# Shaping a minibinder against a bacterial OmpH family protein

The surface this binder covers is a set of helices on a bacterial OmpH family outer membrane protein, where hydrophobic side chains lie among many glutamines and asparagines. The binder is a 63-residue helical miniprotein. All structures and binding effects here are predictions and may be mistaken.

Target sequence: MKAHQMPRNLWTLMVALLFLPAAGAWAQTGGATAPSGPIKIAILNVRQAIVTTVEGKQASAQLQSQFATQQNDLQNMQKQIQDLQNRIANSHGTLSDDEQAKLQRQGELMTRQFQRKQDDLNEAVNAAQSDVIDNIGRKMLDVLDRYARENGYTVVFDTSAQGSPVVYGSSQIDITQEIIRLYDQAHPAKASGTAAPSGSAPAPAQPKAPAPGAQPSTTPKKTNP

Starting binder: SEQKREIVDRLVSQYEKGVPGANYFFYLVGLLNDPDPIVQEKVRKFLKKHKGYTDEDIDQLIN

Folding the sequences together gives this model.
């Protein structure tokens, strides 16, 4: 009855208390994390990010070059239509009725041709820019995914999306510039690639390793940028 | 150039009229670096009016 019942229990408690600190230390180290700690939120202007990347700026310049002649041709045609309309308007008493009717018919035909060419060009430009935006956007989401995981972000909101719910975001949570920087680091603007985020390595070669560069390299590279 | 100013005006007009396929956002961004400051300003006005850009956002698109 005695003490040994109590003391043994007390000793067990004491040993458990001593072990408890170790367990508590375990729990404290386990608390090593409040997992990622607090919820971490960012905002990203995806549209701004896509167009501000080096690849995005290069692609928009390439689109300008690709369609420049066709835009110029349409603009010249529009001027010719306007000049013809001005001649008709200013020809009271200087052109015969037959000559005015001929100019009006010519103007109508040119206007219809202009509208067809404009519609065709609009479709071509839209298709080309959508392909570029989709390609960069997909690669940008890969960059964002890595960045968000490495930095413990739980959600990132796109402020450029139509119907975006973001009414206010502090510049302190805006990761747009960092995503642009990381994108440009991962995808130096070289070729409009196709698929691959291959970036640069000449794939078939593969080996990048062989690439030579690697080592013998002699070339230390190039470089990079 | 004067012709490029007129091209931008035409493209903006098509967008404002709602012409199907007249979605030139990325194409027009390429003209922010045009050497003609009037072309730049026309594109800047479009982005601010129709795409919600600030001048700071647009300045980042210009090299």
């Amino acid at each position: 009855m005695k003490a040994h019942q109590m003391p043994r229990n007390l000793w067990t408690l004491m040993v458990a208390l001593l072990f408890l600190p170790a367990a508590g230390a375990w729990a404290q180290t386990g608390g090593a994390t409040a997992p990622s700690g607090p919820i971490k939120i960012a905002i990203l202007n995806v549209r701004q990010a896509i167009v501000t990347t080096v690849e995005g700026k290069q692609a928009s310049a390439q689109l300008q070059s690709q369609f420049a002649t066709q835009q110029n041709d349409l603009q010249n045609m529009q001027k010719q239509i306007q000049d013809l309309q001005n001649r008709i308007a200013n020809s009271h008493g200087t052109l015969s009725d037959d000559e005015q009717a001929k100019l009006q018919r010519q103007g109508e035909l040119m206007t219809r041709q202009f509208q067809r060419k404009q519609d065709d060009l609009n479709e071509a430009v839209n298709a080309a820019q959508s392909d570029v935006i989709d390609n960069i956007g997909r690669k940008m989401l890969d960059v964002l995914d890595r960045y968000a995981r490495e930095n413990g972000y739980t959600v990132v909101f796109d402020t450029s999306a139509q119907g975006s719910p973001v009414v206010y975001g502090s510049s302190q949570i805006d990761i747009t510039q960092e995503i642009i920087r990381l994108y440009d680091q991962a995808h130096p603007a070289k070729a409009s690639g196709t698929a691959a985020p291959s970036g640069s390595a000449p794939a078939p070669a593969q080996p990048k390793a062989p690439a030579p560069g690697a080592q013998p390299s002699t070339t230390p590279k190039k470089t990079n940028p | 150039s004067e012709q490029k100013r007129e091209i931008v005006d035409r493209l903006v007009s098509q967008y404002e009229k709602g012409v199907p396929g007249a979605n030139y956002f990325f194409y027009l961004v390429g003209l922010l670096n045009d050497p003609d400051p009037i072309v730049q300003e026309k594109v800047r006005k479009f982005l601010k009016k129709h795409k919600g850009y600030t001048d700071e956002d647009i300045d980042q698109l210009i090299n």

Each candidate is built on the running best, initially the starting binder, and compared with it. Replacements always refer to binder positions.

## 1. L31D

Leu31, in the binder's second helix, rests against target Gln64. The binder with L31D should bind far less avidly than the running best. No reliable pose emerges, so new contacts cannot be assigned. Possibly the site tolerates a hydrocarbon side chain better than a carboxylate, which is costly to shield from water.

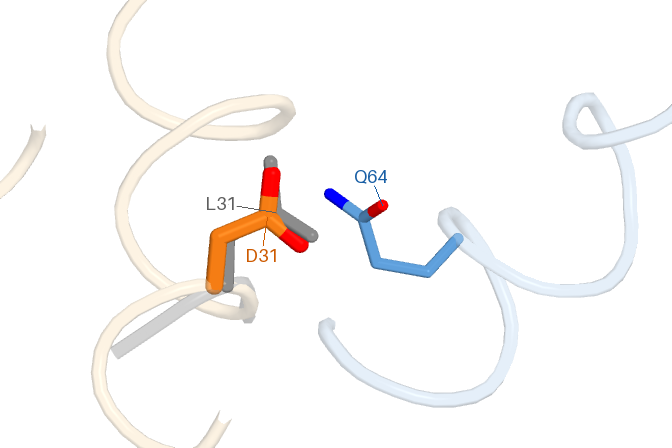
L31D, overlaid on the earlier pose, appears beside target Gln64, with the old side chain gray, the new one orange and target residues blue. Each close-up shows one of several predicted models, with close polar atoms joined by dashes; the text follows the consensus of the predictions, so the two can differ.

## 2. Y53F

Binder Tyr53, in a loop, lies against target Gln48. Carrying Y53F, the binder is improved in predicted binding and becomes the running best. Phe53 keeps Gln48 and adds target Val51, while binder Val29 gains contact with target Val51 and Ser60. Removing the hydroxyl probably lets the ring settle against nonpolar surface.

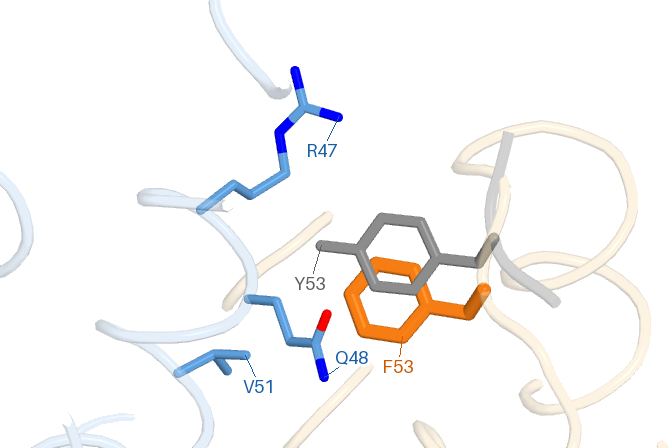
Y53F is shown with target Arg47, Gln48 and Val51.

## 3. L31I/Q60F/L61E

Binder Leu31 touches target Gln64. In the fourth helix, Gln60 meets target Thr52 and hydrogen-bonds to Lys57 and Gln177, while Leu61 covers target Val51 and Thr52.

Computationally, this candidate binds very unfavorably compared with the running best. Ile31 retains its contact, Phe60 loses both hydrogen bonds, and Glu61 forms new ones to Thr52. The lost bonds or the charge beside Val51 could be responsible, but the effects cannot be separated.

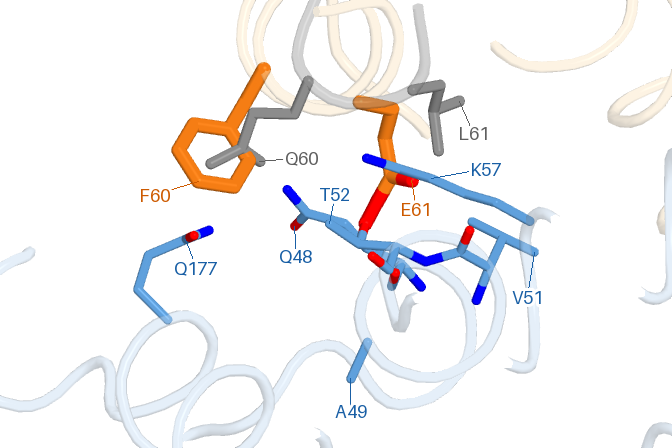
Q60F and L61E are shown with target Gln48, Val51, Thr52, Lys57 and Gln177.

## 4. R10W

Arg10, in the binder's first helix, hydrogen-bonds to target Gln71 and Gln75 and leans on Leu74. The R10W variant is predicted to be a much worse binder than the running best. Trp10 touches Gln75 and bonds to Gln78, but the original bonds vanish and neighboring binder residues lose contacts. A rigid indole apparently cannot replace arginine's reach and multiple donors.

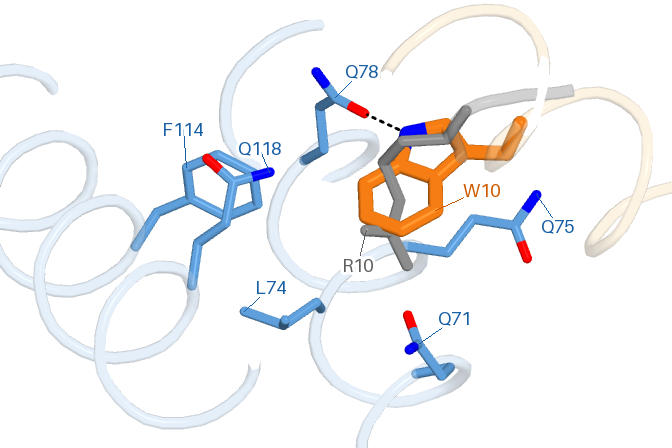
R10W is shown with target Gln71, Leu74, Gln75 and Gln78.

## 5. Q14R

Further along that helix, binder Gln14 hydrogen-bonds to target Gln118 and Asn122. All told, the Q14R variant is expected to bind far more weakly, and it has no dependable pose. Glutamine both donates and accepts hydrogen bonds, so a longer side chain that only donates may be a poor match for these amides.

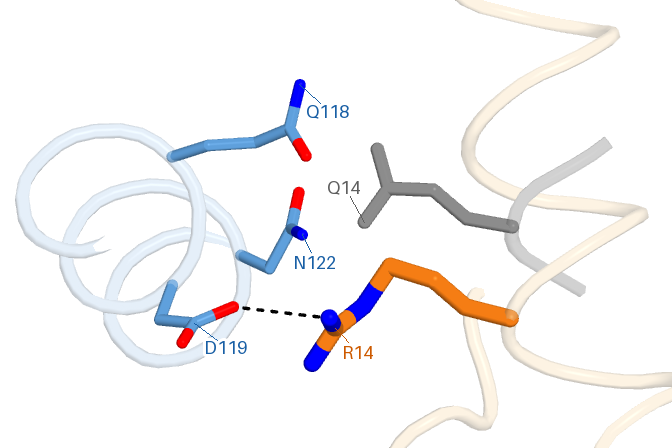
Q14R is shown with target Gln118, Asp119 and Asn122.

## 6. Y27G

Binder Tyr27, in the second helix, nestles against target Leu63, Gln64 and Phe67, and its backbone bonds to Gln129. The binder with Y27G should bind much less avidly than the running best. Gly27 only grazes Gln129. Removing the ring probably leaves a hydrophobic patch uncovered, and glycine may also loosen the helix.

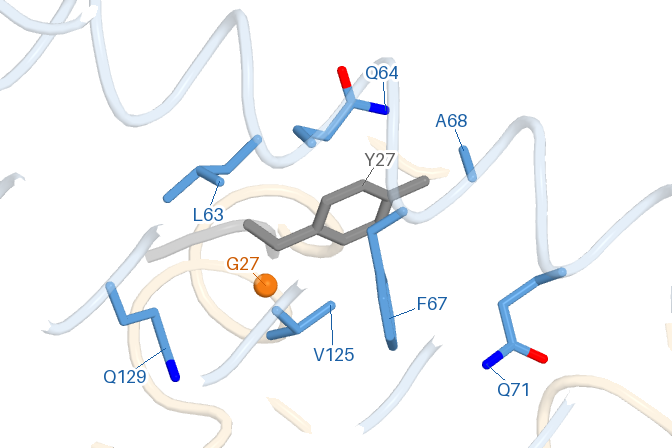
Y27G is shown with target Leu63, Gln64, Phe67 and Gln129.

## 7. G30A/K51F/N63D

These binder positions make only glancing contacts: Gly30 with target Ser60, Ala61 and Gln64, Lys51 with Arg47, and terminal Asn63 with Lys57.

Carrying G30A/K51F/N63D, the binder is improved in computed binding and becomes the running best. Ala30 fits against Ser60 and Gln64, Phe51 lies on Arg47, and Asp63 remains peripheral. Alanine may fill a gap and steady the helix, while phenylalanine removes a positive charge near arginine. No single replacement can be credited.

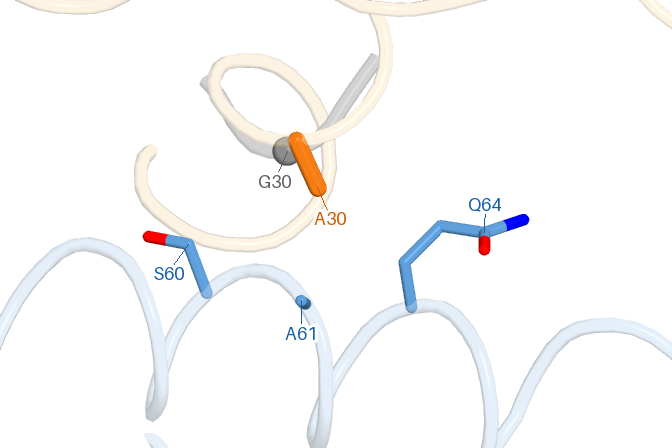
G30A is shown with target Ser60, Ala61 and Gln64.

## 8. D57N

Asp57, in the binder's fourth helix, touches and hydrogen-bonds to target Gln48. Computationally, the binder carrying D57N binds comparably to the running best, which stays in place. Asn57 keeps the contact without the bond, suggesting that neither the bond nor the charge contributes much.

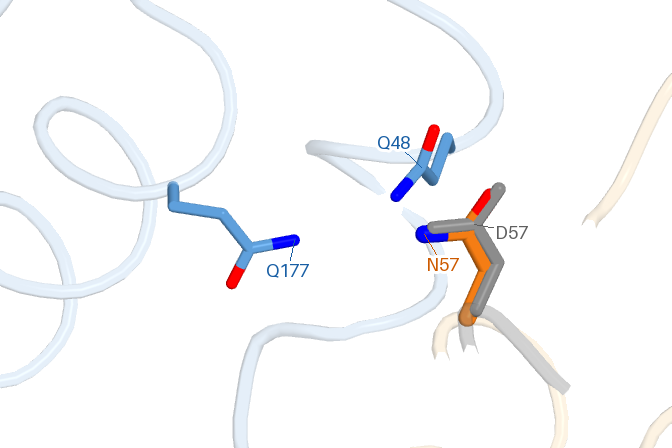
D57N is shown with target Gln48 and Gln177.

## 9. Y24D

Binder Tyr24, in the loop before the second helix, hydrogen-bonds to target Gln71 and Asn122 and covers Asn122 and Val125. The Y24D variant is modelled as a far worse binder than the running best. Asp24 scarcely reaches these residues, and binder Phe26 and Tyr27 each lose a backbone bond. Aspartate seems too short and polar to brace this segment.

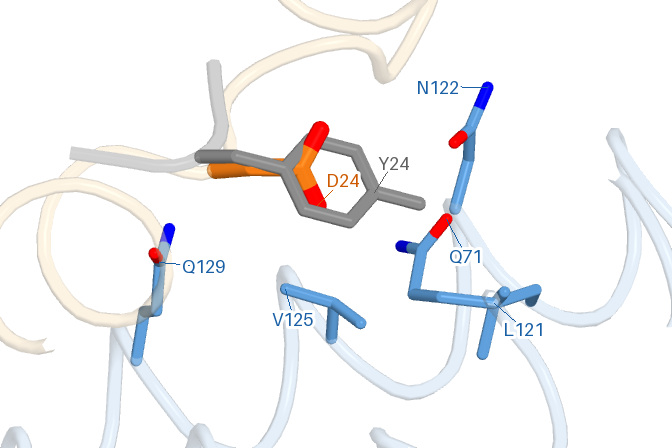
Y24D is shown with target Gln71, Asn122, Val125 and Gln129.

## 10. Y27F

Binder Tyr27 now contacts target Gln71 as well as Leu63, Gln64 and Phe67. All told, the Y27F variant is predicted to bind about as strongly as the running best, which is retained. Phe27 loses Leu63 but keeps the other contacts and the backbone bond to Gln129. Taken with Y27G, this suggests that the ring matters and the hydroxyl is dispensable.

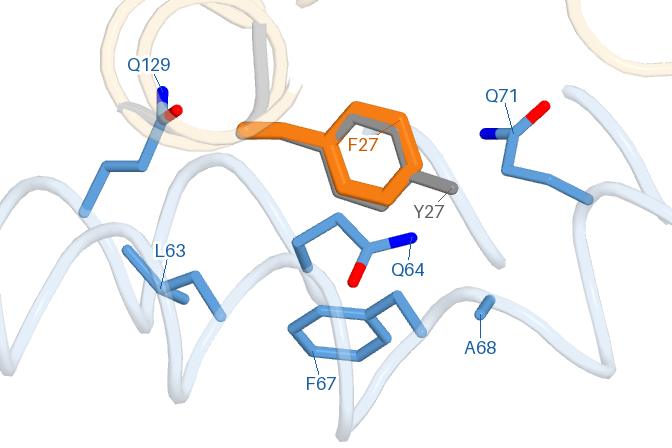
Y27F is shown with target Leu63, Gln64, Phe67 and Gln71.

## 11. Q3P/A30S/D57N

Binder Gln3 hydrogen-bonds to target Asn72 and Asn76, Ala30 sits against Ser60 and Gln64, and Asp57 bonds to Gln48.

This candidate should bind far less avidly than the running best. Pro3 loses both bonds, Ser30 keeps its contacts, and Asn57 again only touches Gln48. Because D57N alone changes little, suspicion falls on the other replacements, particularly proline, which cannot donate hydrogen bonds.

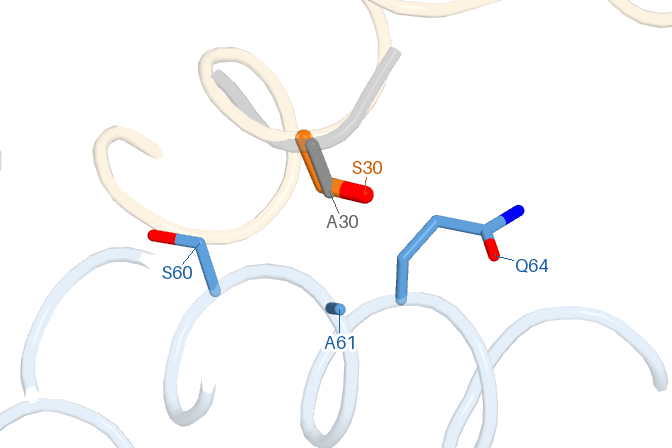
A30S is shown with target Ser60, Ala61 and Gln64.

## 12. E6D/R10D/F25L

Binder Glu6 forms a salt bridge with target Lys79, Arg10 bonds to Gln71 and Gln75, and Phe25 rests on Arg47 and Val51.

Carrying E6D/R10D/F25L, the binder is impaired in predicted binding. Leu25 preserves its contacts, but both aspartates make little contact with the target. Shortening these side chains probably costs the first helix its polar attachments, although the replacements are not tested separately.

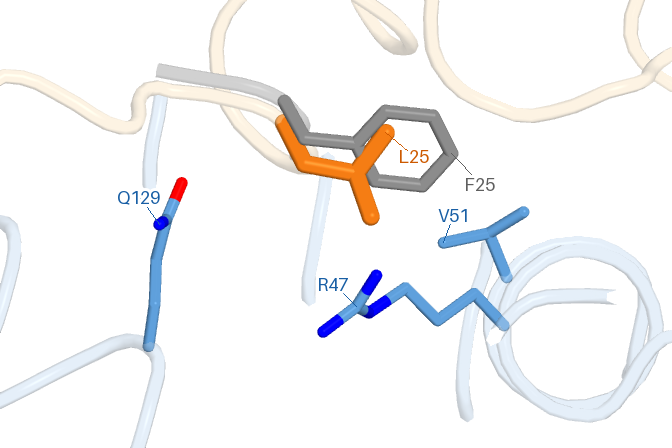
F25L is shown with target Arg47, Val51 and Gln129.

## 13. Y24F

Binder Tyr24 bonds to target Gln71 and Asn122 while covering Val125. Computationally, the binder carrying Y24F binds unfavorably compared with the running best, though less so than with Y24D. Phe24 touches only Asn122 and makes no hydrogen bonds. Here, unlike at position 27, both ring and hydroxyl appear useful.

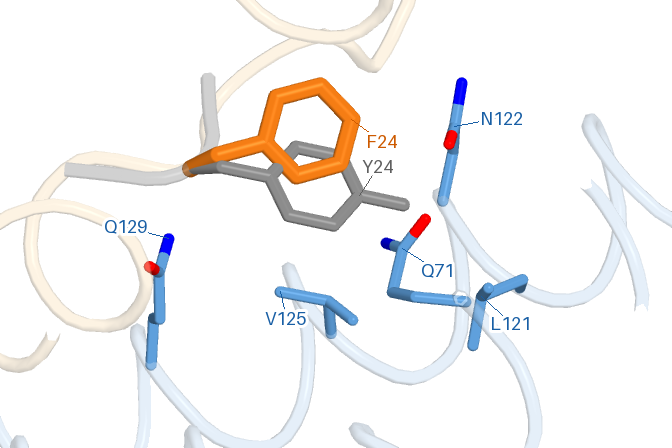
Y24F is shown with target Gln71, Asn122 and Val125.

## 14. E6W/Q14T/V29Q

Binder Glu6 pairs with target Lys79, Gln14 bonds to Gln118 and Asn122, and Val29 touches Val51.

This variant is predicted to be a worse binder than the running best. Trp6 spreads across target Leu74, Gln75, Gln78 and Phe114, and Gln29 bonds to the Val51 backbone. However, the salt bridge disappears and Thr14 makes neither of glutamine's bonds. The added contacts apparently fail to offset these losses.

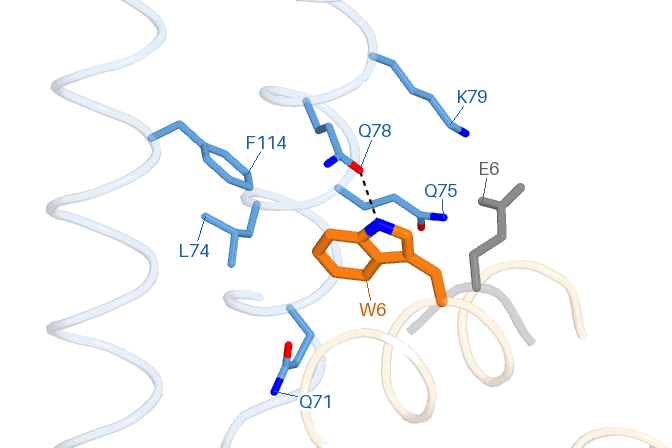
E6W is shown with target Leu74, Gln75, Gln78, Lys79 and Phe114.

## 15. Y24R/A30E/L61I

Binder Tyr24 engages target Gln71, Asn122 and Val125, Ala30 meets Ser60 and Gln64, and Leu61 covers Val51 and Thr52.

All told, the variant is expected to bind far more weakly, and its placement is uncertain. Losing Tyr24 is a plausible cause, given the earlier replacements there, but glutamate may also crowd the space alanine occupies.

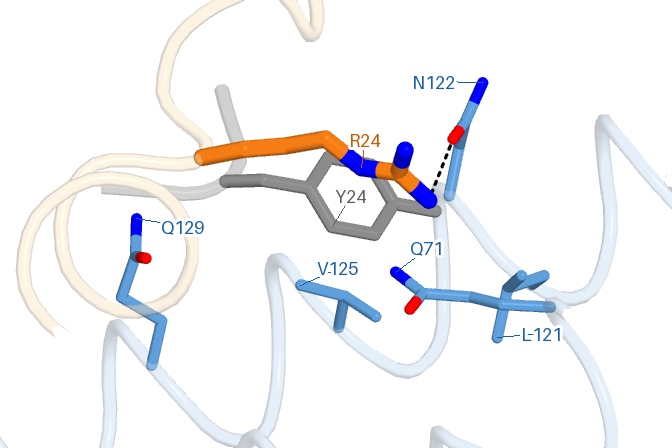
Y24R is shown with target Gln71, Asn122, Val125 and Gln129.

## 16. E6N/I7Y/V29T

Binder Glu6 pairs with target Lys79, Ile7 lies against Gln71, Asn72 and Gln75, and Val29 touches Val51.

The binder with E6N/I7Y/V29T should bind much less avidly than the running best. Without a trustworthy pose, contacts cannot explain the result. Lost charge at position 6, added bulk at 7 and added polarity at 29 are all possible causes.

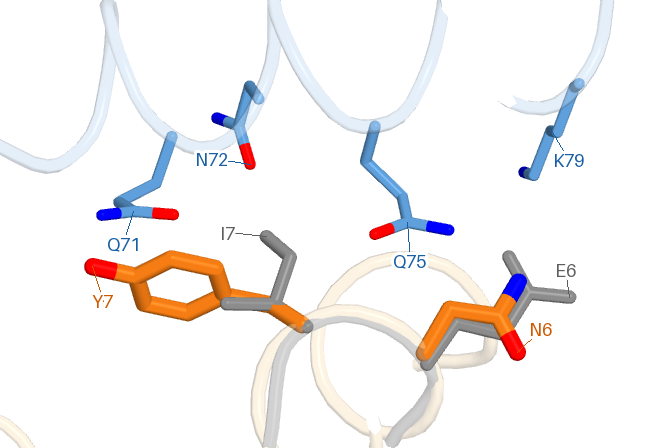
I7Y and E6N, overlaid on the earlier pose, appear with target Gln71, Asn72, Gln75 and Lys79.

## What this target wants from a binder

The best design is candidate 7, carrying Y53F and G30A/K51F/N63D. It is predicted to bind far better than the starting binder, with a confidently modelled interface.

Final binder: SEQKREIVDRLVSQYEKGVPGANYFFYLVALLNDPDPIVQEKVRKFLKKHFGFTDEDIDQLID

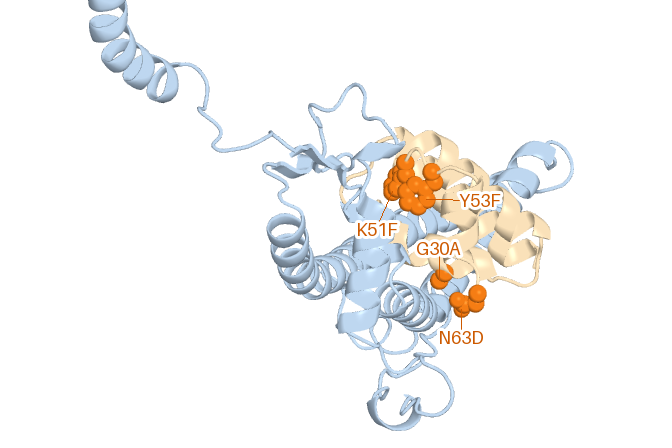
The final complex shows the target in pale blue and the binder in pale orange, with side chains that differ from the start as orange spheres.

The predictions favor an aromatic center on the binder: tyrosine at 24, and tyrosine or phenylalanine at 27. Phe26, never replaced, lies against target Ile50, Val51, Val132 and Ile133. Around this center they favor nonpolar side chains, namely Leu31, Phe53 and, on evidence from combined replacements, Ala30, Phe51 and Leu61.

Along the first helix, they favor polar side chains that reach their partners: Arg10 and Gln14, and less certainly Gln3 and Glu6. Position 57 accepts aspartate or asparagine.

The changes to avoid, by these predictions, are placing aspartate at 24 or 31, removing the hydroxyl at 24 or the ring at 27, and trading the first helix's hydrogen bonds for bulk.